Biochemist: Our target is a bacterial SnoaL-like domain-containing protein, and the site spans a loop and neighbouring helices.

The target sequence is: MIEKCIADWHDYIIHKKPGGLEDLIADECVFLSPVVFTPQHGKDITLAYLRAAGGTLGGQAKGDDGKPADNAGKFKYTKEVLAGHHAVLEFETEMNGKYVNGVDIITCNDEGKITEFRVMIRPLQAVQAVHAAMGAMLEKMKQAG

The starting minibinder is: GKHPTLKQLEAKMKGMTYDQVERFFGKVMEEYLADYERKKREAKSAAGKKEVAEMRKKKTEMQLLHFAMAVRAAKAEQ

Structural biologist: Every structure and binding outcome here is a computational prediction, with no assay behind it.

Biochemist: Take lysine in place of Leu65 and tyrosine in place of Arg72. Leu65 has no steady contact; Arg72 forms a salt bridge with target Glu139 but lies near target Lys142. What's your verdict?

Structural biologist: Neutral; predicted binding is flat, so the parent sequence stays. Neither new residue makes steady contact, and binder Glu10 loses its bridge to Lys142. Relieving charge repulsion may offset the lost bridges.

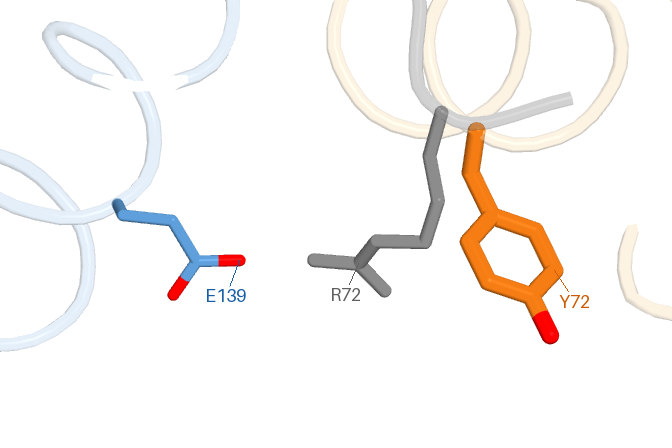
Tyrosine in place of Arg72 near target Glu139, with the old side chain gray, the new orange and target residues blue. Dashes in these pictures mark polar contacts in a single prediction; some don't hold up in repeat predictions, and the text doesn't count them.

Biochemist: Tryptophan in place of Glu22, which hydrogen-bonds to target Thr38, and threonine in place of Ala74, which grazes target His131: keep or toss?

Structural biologist: Toss; predicted binding worsens. The mutant cannot be placed reliably, so blaming the loss of glutamate's hydrogen bonds is only an inference.

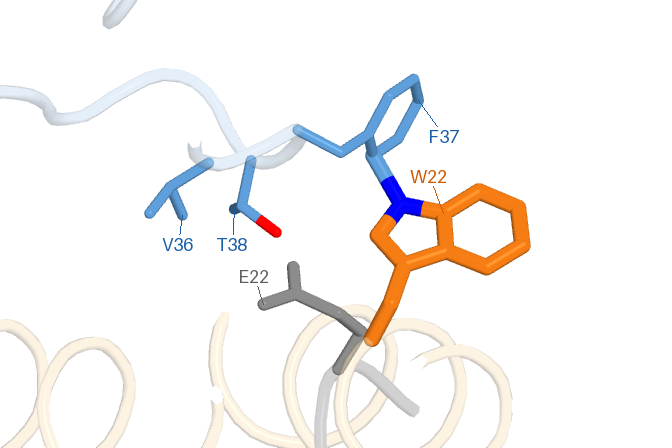
Tryptophan in place of Glu22, with target Val36, Phe37 and Thr38.

Biochemist: Arg56 pairs with target Asp44, and Phe67 contacts the target's loop, Tyr49, Met134 and Leu138. Do lysine in place of Arg56 and tryptophan in place of Phe67 leave affinity intact?

Structural biologist: Yes, predicted affinity is intact, and the parent sequence stays. The salt bridge goes, while tryptophan trades the loop for target Met141. Gains and losses across the interface may cancel.

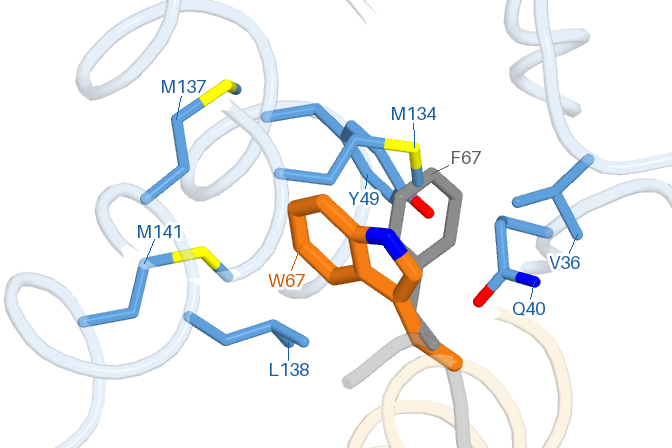
Tryptophan in place of Phe67, with target Tyr49, Met134, Leu138 and Met141.

Biochemist: Tyr18 hydrogen-bonds to target Phe37's backbone, and Ala70 rests on target Val36. Is isoleucine in place of Tyr18, with lysine in place of Ala70, an improvement?

Structural biologist: No, a predicted step backward, without a dependable pose. Isoleucine lacks the hydroxyl, and lysine may crowd the loop.

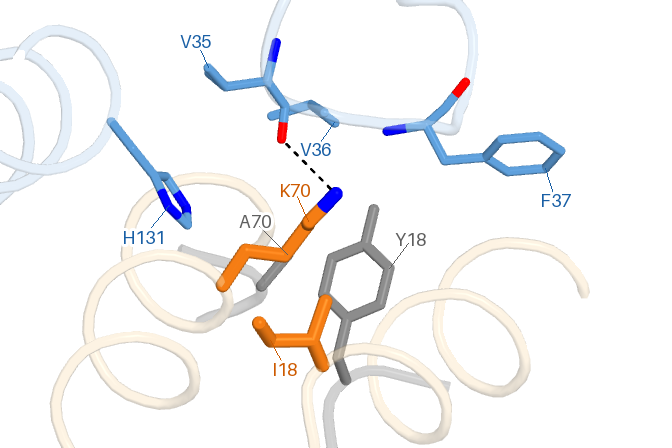
Lysine in place of Ala70 and isoleucine in place of Tyr18, with target Val36 and Phe37.

Biochemist: Consider methionine in place of both Lys59 and Gln63. Both originals hydrogen-bond to target His41's backbone, and Gln63 touches target Ile45. True or false: predicted binding weakens.

Structural biologist: False; it is predicted to tighten, making this the parent sequence. The binder shifts, setting Met59 against target Asp44 and Ile45, and Met63 against target Ile45, Ala48 and Tyr49. Nonpolar packing along this helix probably outweighs the lost polar contacts.

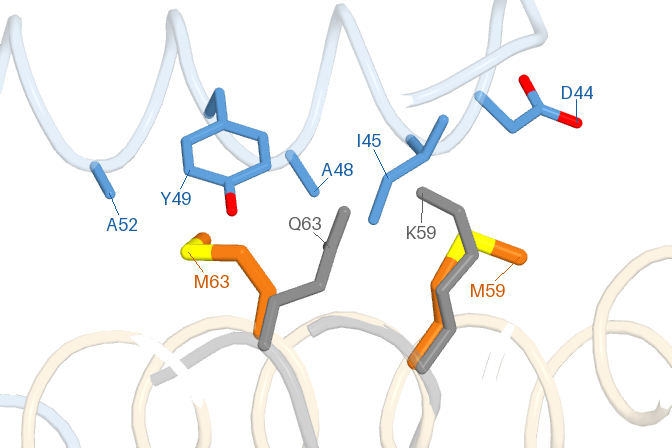
Methionine in place of Gln63 and Lys59, with the old binder laid onto the new pose beside target Asp44, Ile45, Ala48 and Tyr49.

Biochemist: Phe67 now touches target Val35, Val130, His131 and Met134, while Ala68 makes a backbone hydrogen bond to His131. Your verdict on glutamine in place of Phe67 and tyrosine in place of Ala68?

Structural biologist: Favourable; computed binding goes up, and both carry forward. Gln67 hydrogen-bonds to target Ser33 amid nonpolar neighbours. Tyr68 keeps the backbone bond and covers target His131, Met134, Gly135 and Leu138. Either the new bond or the broader packing could be responsible.

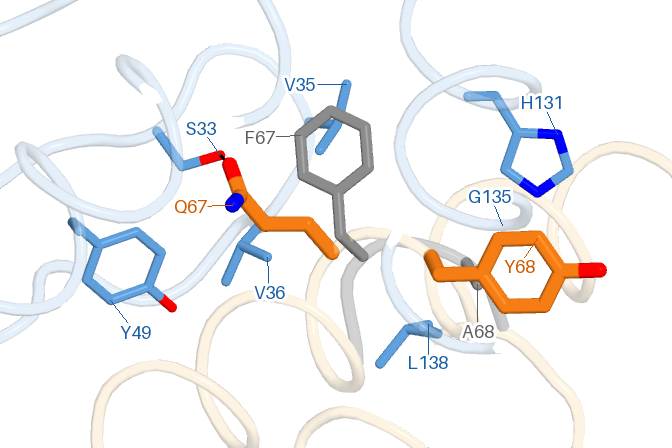
Glutamine in place of Phe67 and tyrosine in place of Ala68, with target Ser33, His131 and Leu138.

Biochemist: Next, phenylalanine in place of Met63, on that Ile45, Ala48 and Tyr49 patch, and threonine in place of His66, which touches target Val36 and hydrogen-bonds to Tyr49. Keep or toss?

Structural biologist: Toss; predicted binding worsens greatly. No trustworthy pose emerges, though the rigid ring may be too bulky for the patch.

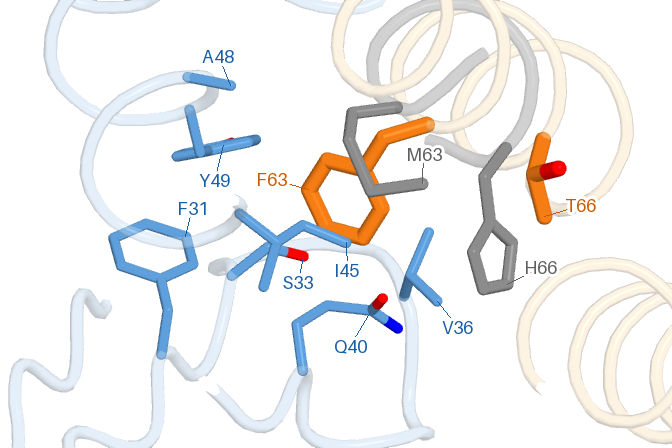
Phenylalanine in place of Met63 and threonine in place of His66, with target Val36, Ile45 and Tyr49.

Biochemist: Ala70 skims target Val35 and Val36; Val71 sits against target Val35 and His131. Does affinity survive methionine in place of Ala70 and tyrosine in place of Val71?

Structural biologist: No, modelled affinity drops sharply. Met70 only brushes the loop, while Tyr71 leaves Val35 and lies against target Val127, Gln128 and His131. The ring may fit poorly between loop and helix.

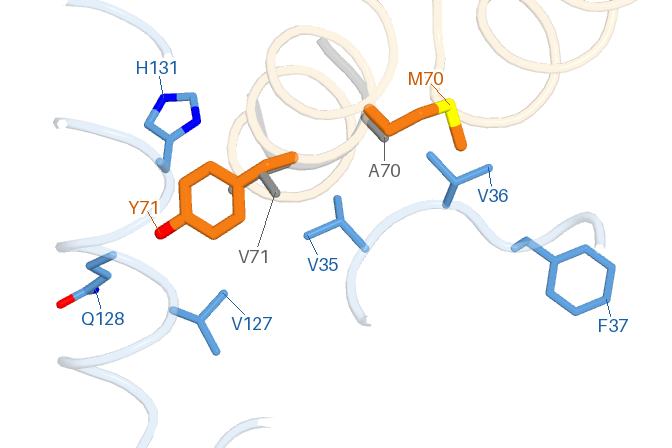
Tyrosine in place of Val71 and methionine in place of Ala70, with target Val35, Val127 and His131.

Biochemist: Met59 contacts target Asp44, Ile45 and Ala48, and Glu61 contacts target Met141. Would isoleucine in place of Met59 and tryptophan in place of Glu61 improve on the parent sequence?

Structural biologist: No, a large predicted step backward. Trp61 adds target Leu138 and Lys142, but Ile59 retains only Ile45, and binder Thr60 loses target Ala48 and Arg51. Thinner packing on that helix may be the cost.

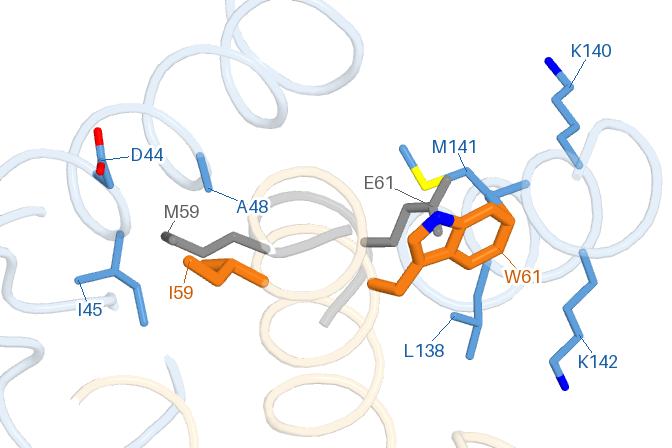
Isoleucine in place of Met59 and tryptophan in place of Glu61, with target Ile45, Ala48 and Met141.

Biochemist: Tyr18 now hydrogen-bonds to the target backbone at Val35 and Phe37, and Val71 still touches Val35 and His131. True or false: histidine in place of Tyr18 with threonine in place of Val71 weakens predicted binding.

Structural biologist: True, it is expected to bind far less tightly. His18 touches Phe37 without either bond, and Thr71 keeps only His131. Histidine's shorter reach and threonine's polarity probably loosen the hold on the loop.

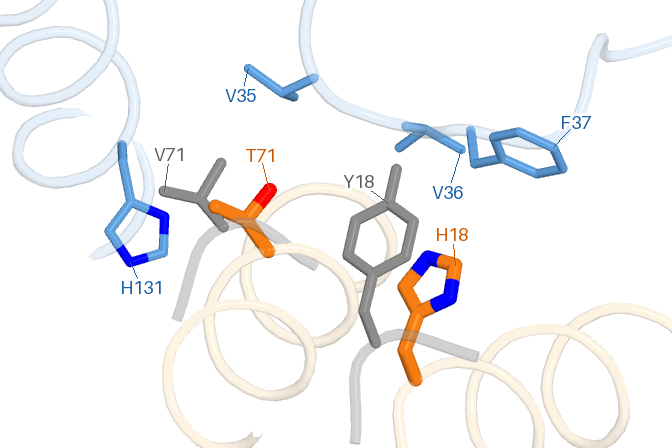
Histidine in place of Tyr18 and threonine in place of Val71, with target Val35, Phe37 and His131.

Biochemist: What verdict would you give valine in place of Met63, on target Ile45, Ala48 and Tyr49, with isoleucine in place of Val71, between target Val35 and His131?

Structural biologist: Very favourable; predicted binding rises greatly, and this becomes the parent sequence. Val63 keeps the same partners, Ile71 adds target Val127, and binder Met29 reaches Ile45. Compact valine may seat better while isoleucine fills more space, but their contributions aren't separated.

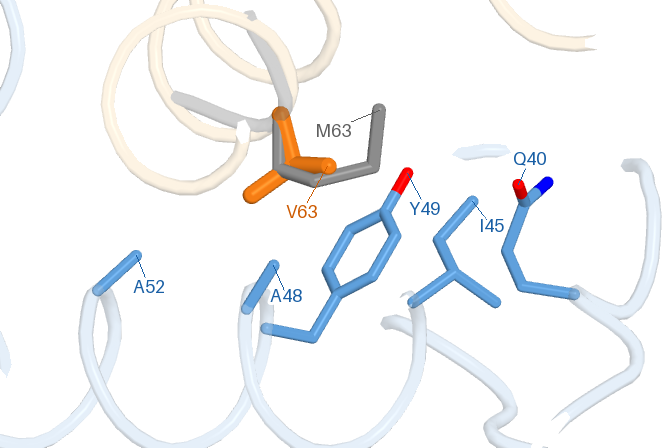
Valine in place of Met63, with target Ile45, Ala48 and Tyr49.

Biochemist: Arginine in place of Lys40, which forms a salt bridge with target Asp44, and glutamate in place of Val63, on that same patch: keep or toss?

Structural biologist: Toss; computed binding worsens severely. Arg40 hardly reaches Asp44. Glu63 hydrogen-bonds to target Tyr49 but loses Ala48. Burying a charge and losing the bridge could both hurt.

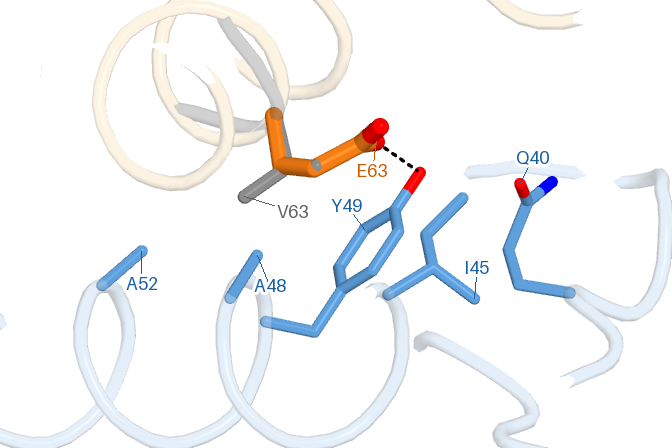
Glutamate in place of Val63, with target Ile45, Ala48 and Tyr49.

Biochemist: Leu6 leans on target Lys142, and Val63 on its usual trio. Do proline in place of Leu6 and isoleucine in place of Val63 preserve affinity?

Structural biologist: No, predicted affinity falls steeply. Pro6 has no steady contact, while Ile63 keeps valine's partners. Proline may disrupt the binder's first helix, or isoleucine may crowd the patch.

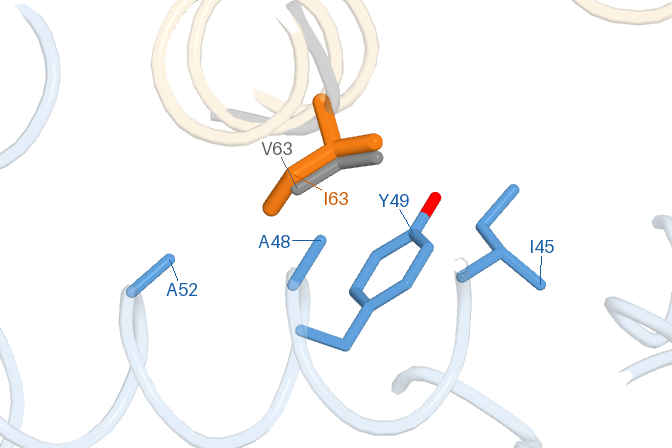
Isoleucine in place of Val63, with target Ile45, Ala48 and Tyr49.

Biochemist: With Glu61 against target Met141 and Val63 on the Ile45 patch, is arginine in place of Glu61 plus methionine in place of Val63 an improvement?

Structural biologist: No, a major predicted setback. Both keep their partners, so those contacts don't explain it. Binder Met29 loses Ile45, perhaps reflecting altered seating, though arginine's opposite charge could also matter.

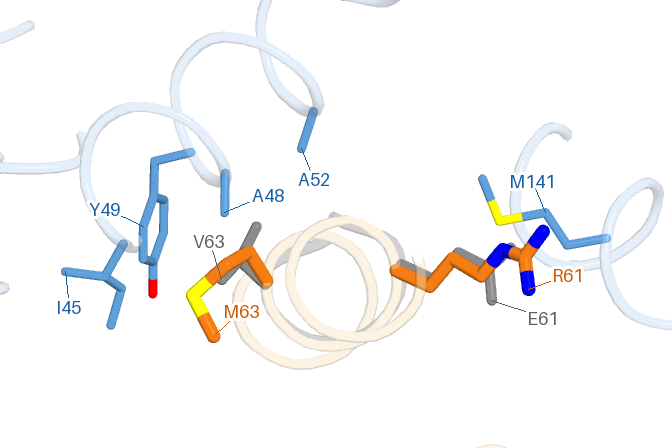
Methionine in place of Val63 and arginine in place of Glu61, with target Ile45, Tyr49 and Met141.

Biochemist: Gln67 hydrogen-bonds to target Ser33, and Tyr68 covers the target helix around Met134. True or false: histidine in place of Gln67 with serine in place of Tyr68 is predicted to bind less tightly.

Structural biologist: True, by a wide computed margin. His67 preserves glutamine's contacts. Ser68 hydrogen-bonds to target His131 but loses the ring's packing, and the binder's first helix releases target Lys142. The missing ring seems the likelier cause.

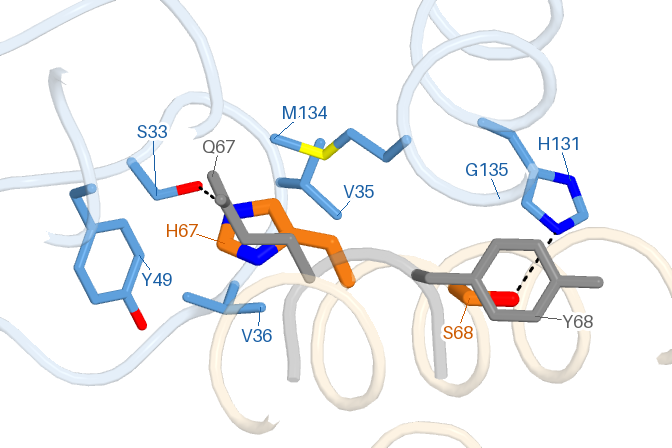
Histidine in place of Gln67 and serine in place of Tyr68, with target Ser33, His131 and Met134.

Biochemist: Leu6 touches target Lys142, and Ile71 touches target Val35, Val127 and His131. Your verdict on tyrosine in place of Leu6 and serine in place of Ile71?

Structural biologist: Very unfavourable; predicted binding goes far down. Tyr6 still meets Lys142, but Ser71 swaps its packing for a hydrogen bond to His131, probably a poor trade between two valines.

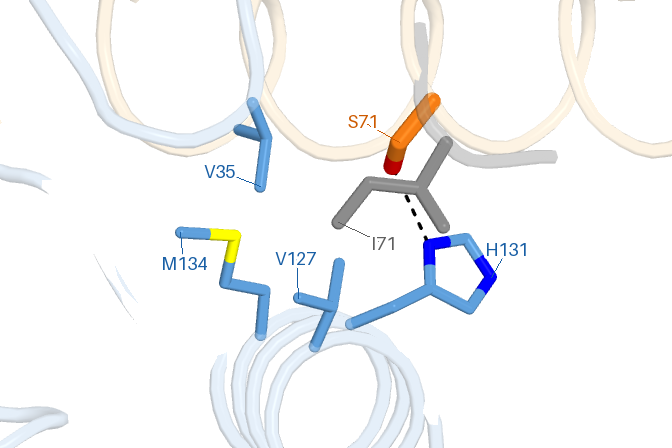
Serine in place of Ile71, with target Val35, Val127 and His131.

Biochemist: Which design comes out best?

Structural biologist: The one carrying Met59, Val63, Gln67, Tyr68 and Ile71, with a confidently modelled interface and far better predicted binding than the start.

Its sequence is: GKHPTLKQLEAKMKGMTYDQVERFFGKVMEEYLADYERKKREAKSAAGKKEVAEMRKKMTEMVLLHQYMAIRAAKAEQ

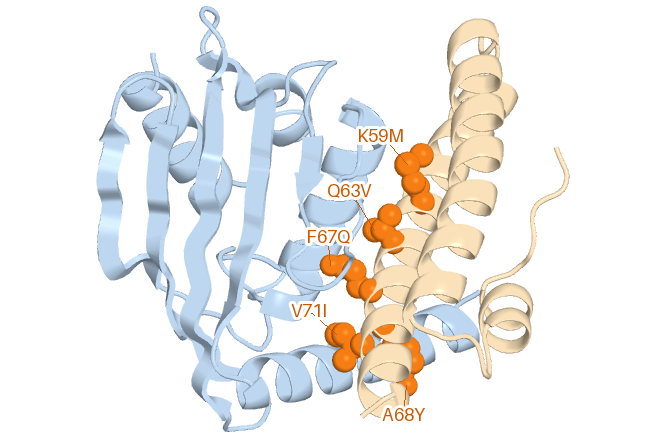
The final complex, with the target pale blue, the binder pale orange and side chains differing from the start as orange spheres.

Biochemist: So what does this target want from a binder?

Structural biologist: The changes come in pairs, so individual preferences are inferred. The predictions favour a largely nonpolar face on the binder's third helix: methionine at 59 and compact valine at 63 against the target helix bearing Ala48, tyrosine at 68 across target Met134, and isoleucine at 71 between target Val35 and Val127. Binder Leu64, never varied, packs alongside.

They also favour well-placed polar partners: binder Gln67 for target Ser33, Tyr18 and Glu22 for the target's loop, and Lys40 for target Asp44. They argue against charge or an aromatic ring at binder position 63, a small residue at 68, polar or aromatic residues at 71, shortening Tyr18, and proline in the first helix.